# Designing a minibinder for a PadR domain protein

The target is the transcription regulator PadR N-terminal domain-containing protein from Actinomycetes.

Target sequence: MMPIRKQSKARARQYPAGNVRHCRRVPVDSLHVKADALRGHLDALLLAVLEDCPRHGYAIIEALQVRSGGVLSLPTGTVYPALRRLERAGYVESTWSTVAGRERRTYQLTADGRKTLAAERSTWAEFITTIGAFLSPQPGH

Starting binder sequence: PPPLSPEEAEAQARRDRATLRRLRRLEREFERETDPGERSEIVGEQIDILEEIDNNPSLLRRYLAQ

The two are predicted to dock like this:
């Protein structure tokens, strides 16, 4: 199986269901996806949260947290460099708007950003299908 | 570009340090704040400062050294 490198020693301690650990799945913990793995794809995740509507900075951070089930609880200092990278690449643009008398920077996808997001989705769909040929559970019996 | 005088360099260093202190302070405030409206204001100010850092080579160098 994949080397569980959660923390190298992989907490061999148990968190069992049914009294013995082993190989059962704890529903909340089974949603636990390594945050570092998701950070490696932060640029694509940013494109995805901007697909439906423009968002100001906090709305982006909140969308990452909600859609990841809480795994991506990122500080602004992590999210901003990725937004700037996407902006410099021409995939995201930002504008100022006034809301309740205050200036807010709002981010949205460009046409190239939407195209890149579509390509990223296709790549991930193929990857998931390929991996599934090896790791999907067998049906019932 | 002409070098800054010692007085100008020190004034710039003071401003740069103050900017980074404010950013760190905002990070702590965000962790404590629970109101969505206030959290949005804090993030907006953090983005303004990060943009200032991004556009200022001496400030960026100091920021990355921390």
């Amino acid at each position: 199986m994949m080397p569980i490198r959660k923390q190298s020693k992989a907490r061999a301690r148990q968190y069992p269901a049914g009294n013995v650990r082993h190989c059962r799945r704890v529903p909340v913990d089974s949603l636990h996806v390594k945050a570092d793995a998701l950070r490696g794809h932060l640029d694509a995740l940013l494109l995805a949260v901007l697909e439906d509507c423009p968002r100001h900075g906090y709305a982006i951070i909140e969308a990452l947290q909600v859609r990841s089930g809480g795994v991506l609880s990122l500080p602004t200092g992590t999210v901003y460099p990725a937004l700037r990278r996407l902006e410099r690449a021409g995939y995201v643009e930002s504008t100022w708007s006034t809301v309740a008398g205050r200036e807010r920077r709002t981010y949205q996808l460009t046409a190239d950003g939407r195209k890149t997001l579509a390509a990223e989705r296709s790549t991930w769909a193929e990857f998931i299908t390929t991996i599934g040929a090896f790791l999907s559970p067998q049906p019932g019996h | 570009p002409p070098p800054l005088s010692p007085e100008e360099a020190e004034a710039q260093a003071r401003r740069d340090r103050a900017t980074l202190r404010r950013l760190r302070r905002l990070e702590r405030e965000f962790e404590r704040e629970t109101d969505p409206g206030e959290r949005s204001e804090i993030v907006g100010e953090q983005i303004d400062i990060l943009e200032e850092i991004d556009n200022n080579p001496s400030l960026l160098r100091r920021y990355l050294a921390q």

All structures and binding outcomes here are computed predictions, with no affinity measurements behind them.

## Round 1: G44V

Problem: Binder G44, in helix 2, has no steady target contact. Would G44V outcompete the parent, the best design so far?

Solution: No, it is predicted to lose. V44 rests against target R104 and the binder shifts position, perhaps because a branched, nonpolar group fits poorly beside that charge.

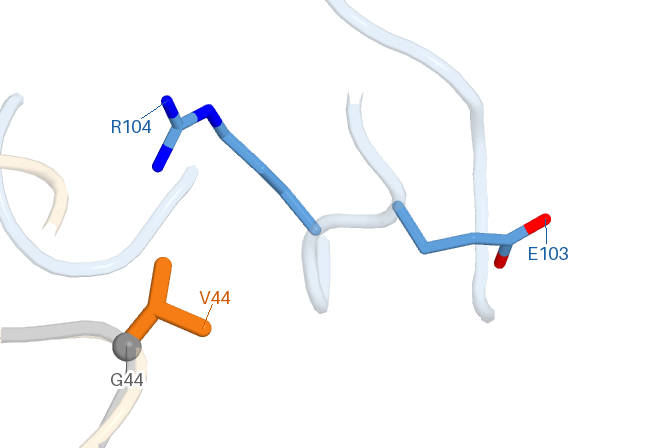
G44V near target E103 and R104, with the old binder overlaid on the new pose (old side chain gray, new orange, target blue). Each close-up shows one of several predicted models, with close polar atoms joined by dashes; the text follows the consensus of the predictions, so the two can differ.

## Round 2: V43I

Problem: Binder V43, in helix 2, nestles against target G57, Y58 and I61. Does V43I help or harm binding?

Solution: It harms predicted binding greatly, and no reliable bound arrangement emerges. The site may be too snug for an extra methylene.

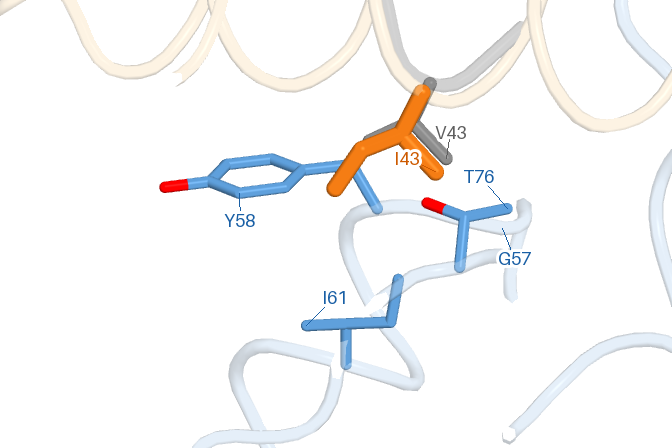
V43I overlaid on the parent's pose, with target G57, Y58, I61 and T76.

## Round 3: R39Y

Problem: Binder R39, in helix 2, lies against target Y58 and hydrogen-bonds to it. Is R39Y a good idea or a bad one?

Solution: A bad one: predicted binding drops sharply, and the binder cannot be placed with confidence. A rigid, neutral ring may be a poor replacement for a flexible, positive chain.

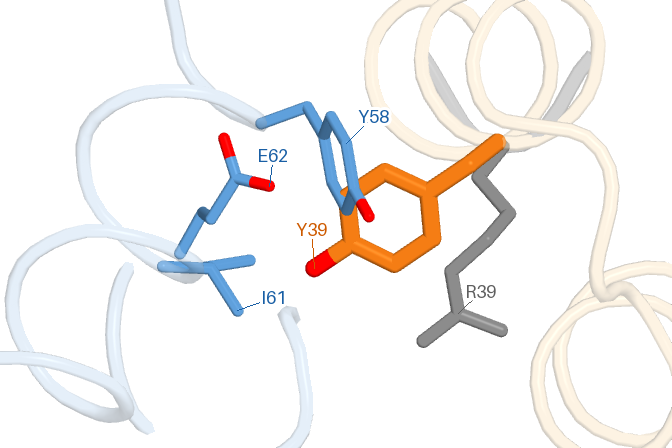
R39Y overlaid on the parent's pose, with target Y58, I61 and E62.

## Round 4: R39K

Problem: Is it true that R39K, replacing the same arginine beside target Y58, leaves binding unaffected?

Solution: No, predicted binding rises, and this variant becomes the parent. K39 still leans on Y58 but lacks the hydrogen bond. A slimmer positive chain may fit better, though the contacts alone do not explain the gain.

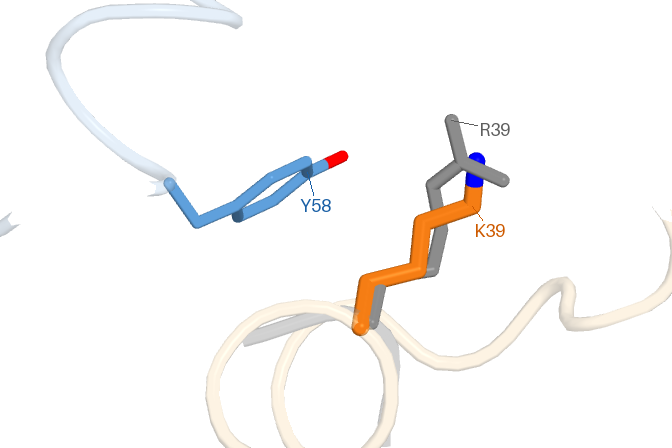
R39K beside target Y58.

## Round 5: D48L

Problem: Binder D48, in helix 2, only grazes target W96. Gain, loss or no change from D48L?

Solution: Essentially no predicted change, so the parent stays. L48 packs against W96 and binder D54 gains a hydrogen bond to target Y80, while binder S40 loses one to target R104. These changes may cancel.

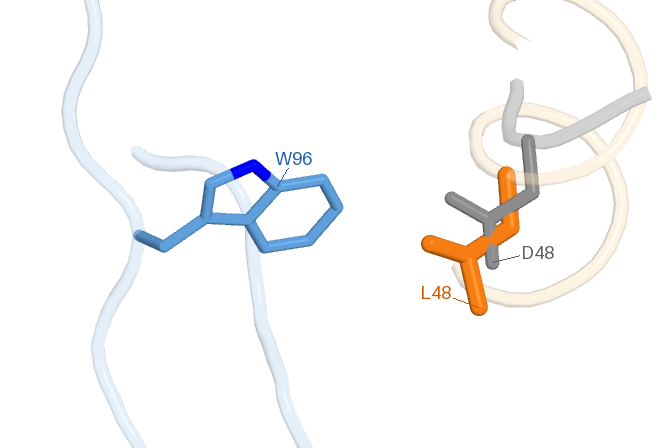
D48L beside target W96.

## Round 6: G44D

Problem: Binder G44 still offers the target no lasting contact. Would G44D outcompete the parent?

Solution: Yes, it is predicted to, and it becomes the new parent, keeping K39. D44 forms a salt bridge with target R104, probably supplying the complementary charge that valine could not.

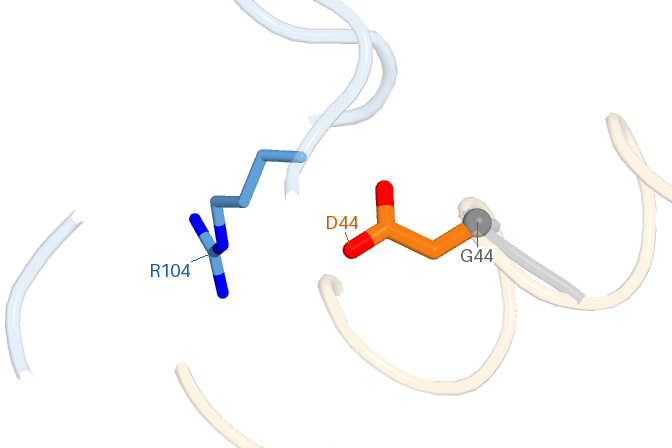
G44D beside target R104.

## Round 7: S40Y

Problem: Binder S40, in helix 2, hydrogen-bonds to target H56 and R104 and touches Y58. Does S40Y help or harm?

Solution: It harms predicted binding and is dropped. Y40 contacts target H56, Y58 and A59 and hydrogen-bonds to E62, while binder E41 gains a salt bridge with R104. The added contacts apparently do not repay the loss of serine's small size and original hydrogen bonds.

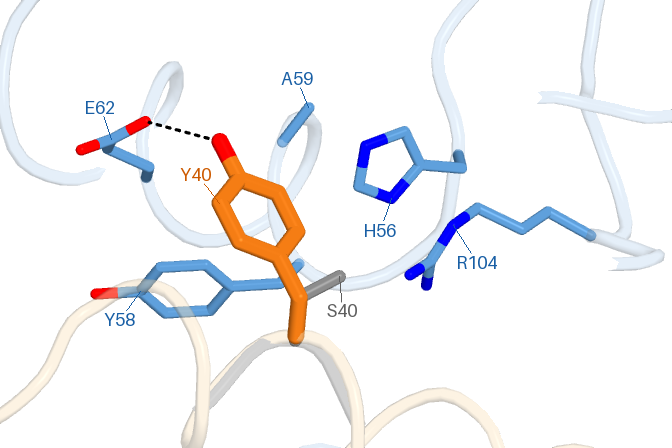
S40Y among target H56, Y58, A59, E62 and R104.

## Round 8: D44E

Problem: Binder D44 pairs with target R104. Good idea or bad idea to lengthen it with D44E?

Solution: Neither, really: predicted binding holds steady, and D44 stays. E44 lies along R104 without the salt bridge, but binder E41 picks one up. Keeping negative charge near this arginine may matter more than the exact pairing.

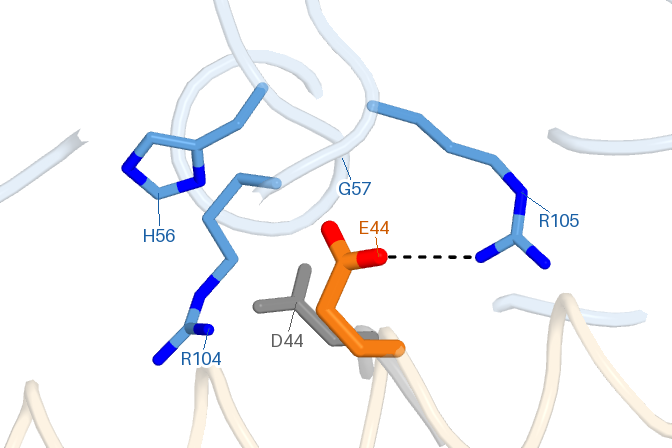
D44E with target H56, G57, R104 and R105.

## Round 9: F30P

Problem: Binder F30 reaches from helix 1 to target Y58. Is it true that F30P leaves binding unaffected?

Solution: No, predicted binding falls steeply. P30 makes no lasting target contact. Proline removes the aromatic ring and probably also disturbs the helix, and this round cannot separate those effects.

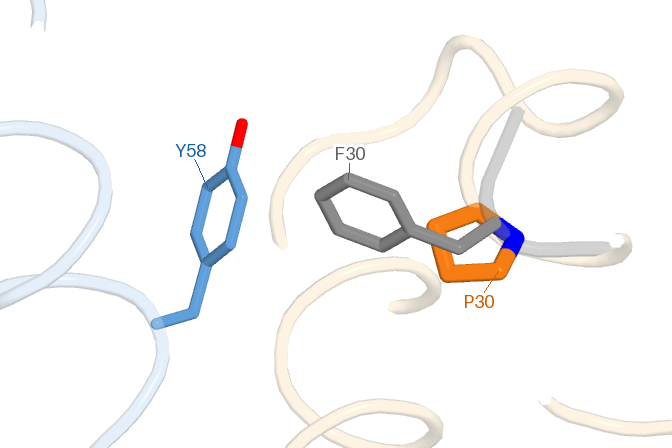
F30P with target Y58.

## Round 10: E51P

Problem: Binder E51, in helix 2, forms a salt bridge with target R105. Gain, loss or no change from E51P?

Solution: A large predicted loss, with no dependable model of the complex. Proline removes the charge and, lacking a backbone NH, likely distorts the main binding helix.

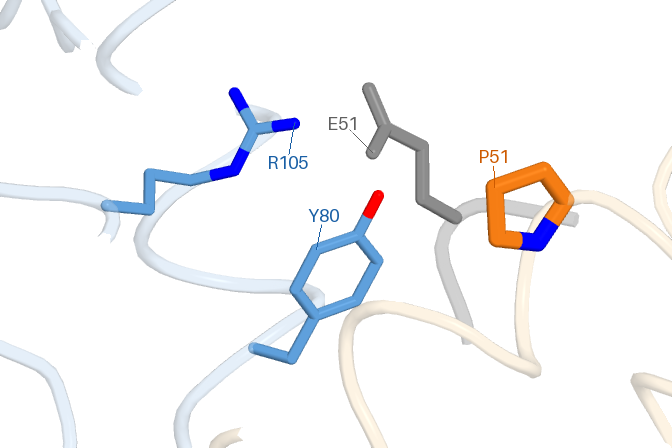
E51P overlaid on the parent's pose, with target Y80 and R105.

## Round 11: K39Q

Problem: Binder K39 rests on target Y58. Would K39Q outcompete the parent?

Solution: No, it is expected to lose. Q39 touches Y58 and hydrogen-bonds to it, while binder S40 loses its bond to target H56. Arginine also bonded to Y58 and trailed lysine, suggesting that a slim, positive chain matters more than that bond.

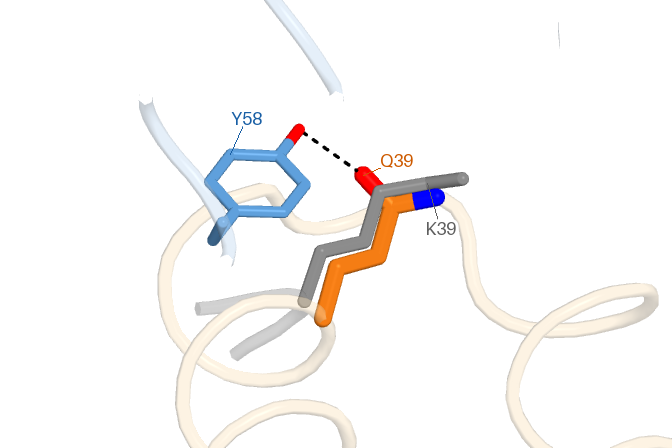
K39Q beside target Y58.

## Round 12: V43A

Problem: Binder V43 sits against target G57, Y58 and I61. Does shrinking it with V43A help or harm?

Solution: It harms predicted binding severely. A43 reaches only Y58, and binder S40 loses its hydrogen bond to target H56. With isoleucine also faring badly, the site appears to need valine's size.

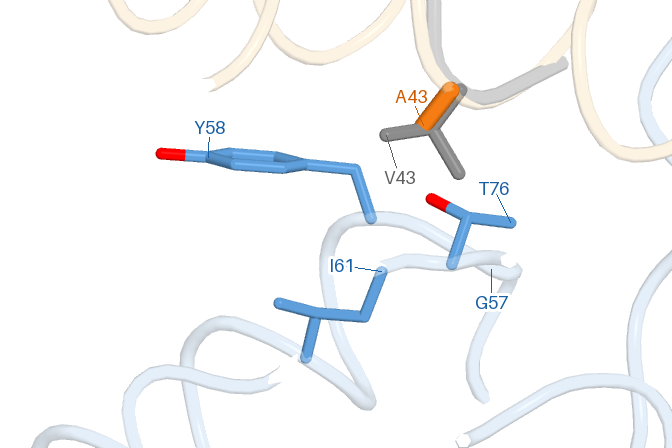
V43A with target G57, Y58, I61 and T76.

## Round 13: E41Q

Problem: Binder E41, in helix 2, lies against target R102 and forms a salt bridge with it. Is E41Q a good idea or a bad one?

Solution: Neither: predicted binding barely moves, and the parent stays. Q41 keeps the packing without the salt bridge. Binder D54 loses its pairing with target R88 but gains packing and a hydrogen bond with Y80. Glutamate's bridge to R102 may contribute little.

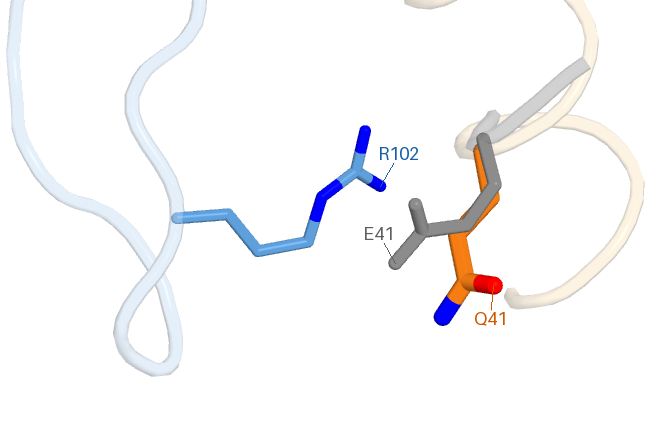
E41Q beside target R102.

## Round 14: P36I

Problem: Binder P36, early in helix 2, just brushes target Y58. Is it true that P36I leaves binding unaffected?

Solution: Yes, predicted binding is essentially unaffected, so P36 stays. I36 packs against Y58, but the contact may be too peripheral to matter.

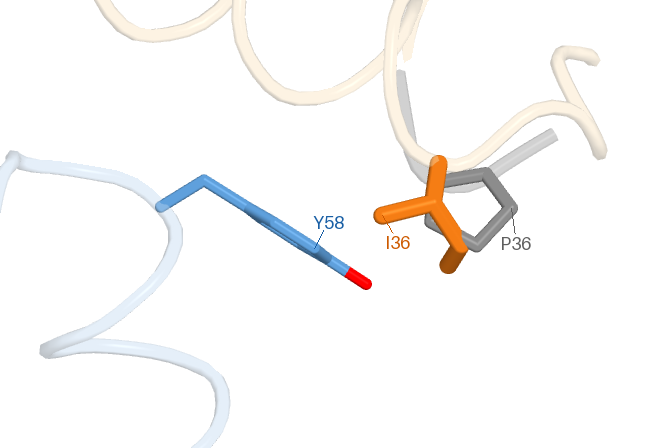
P36I beside target Y58.

## Round 15: E41D

Problem: Binder E41 touches and pairs with target R102. Gain, loss or no change from E41D?

Solution: A predicted gain, and this variant becomes the parent. D41 forms salt bridges with target R102 and R104. Binder D54 gains a hydrogen bond to target Y80, while binder S40 loses its Y58 contact and its bond to R104. Since glutamate and glutamine perform alike, the benefit probably comes from where the shorter chain places its charge.

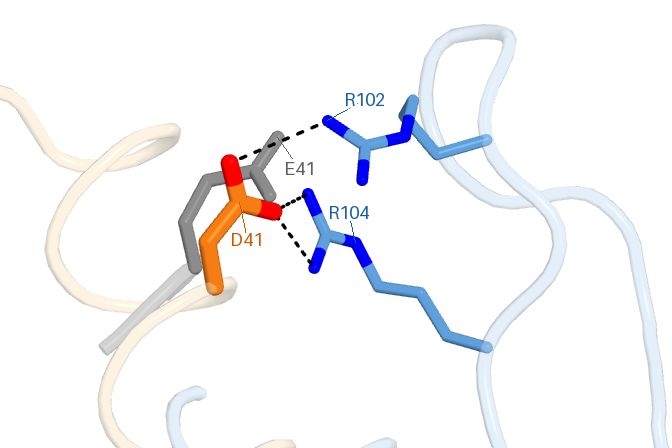
E41D with target R102 and R104.

## Round 16: D44Q

Problem: Binder D44 forms a salt bridge with target R104. Would D44Q outcompete the parent?

Solution: No, it is predicted to lose. Q44 contacts target W96 and R104 and hydrogen-bonds to the R105 backbone. Binder S40 regains its Y58 and R104 contacts, and binder D41 packs against R102. These additions apparently cannot replace the negative charge that aspartate and glutamate share.

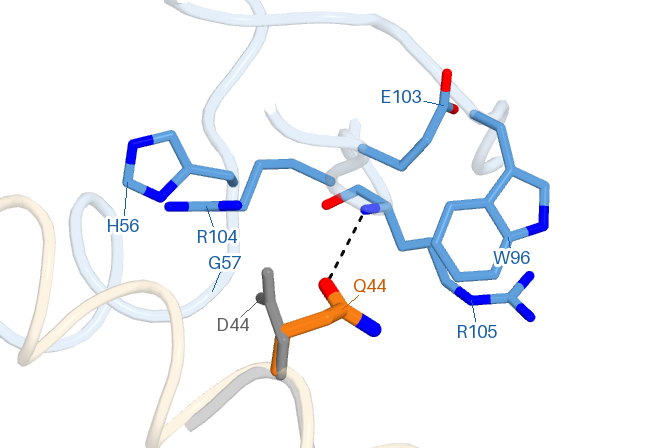
D44Q among target H56, G57, W96, E103, R104 and R105.

## The final design

The best design carries R39K, G44D and E41D. It is predicted to bind far better than the starting binder, with a confidently modelled interface.

Final binder sequence: PPPLSPEEAEAQARRDRATLRRLRRLEREFERETDPGEKSDIVDEQIDILEEIDNNPSLLRRYLAQ

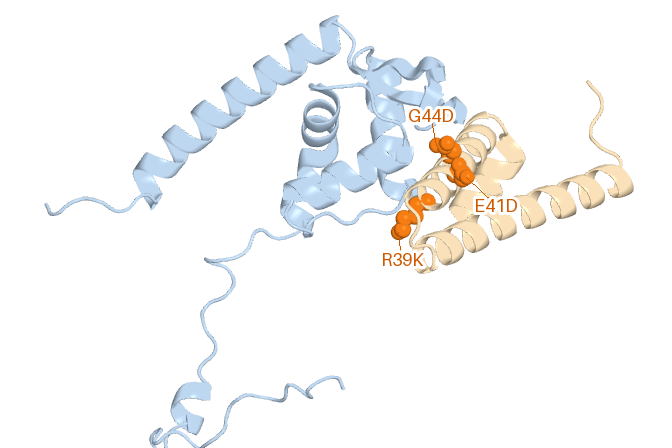
The final complex, with the target pale blue, the binder pale orange and the substituted side chains as orange spheres.

## What this target wants

The predictions favor an intact binder helix 2 carrying most of the interface. Around target Y58, they favor a closely fitting valine at binder position 43, lysine at 39 and small, polar serine at 40, with F30 reaching in from helix 1.

Toward the target's arginine-rich strands, they favor acidic side chains: aspartate at binder position 41 for R102 and R104, and aspartate or glutamate at 44 for R104. Binder D48 and E51 pair with target R105 in the final model, although leucine served about as well at 48 earlier.

Binder Q46, I47 and L50 cover the target's T76 and Y80 patch, and binder D54 engages Y80 and R84. These positions are never substituted, so their preferences remain untested.

The predictions argue against resizing V43, tyrosine at 39 or 40, neutral side chains at 39 or 44, and proline at 30 or 51. Extra nonpolar contact at 36 or 48 brings no clear predicted benefit.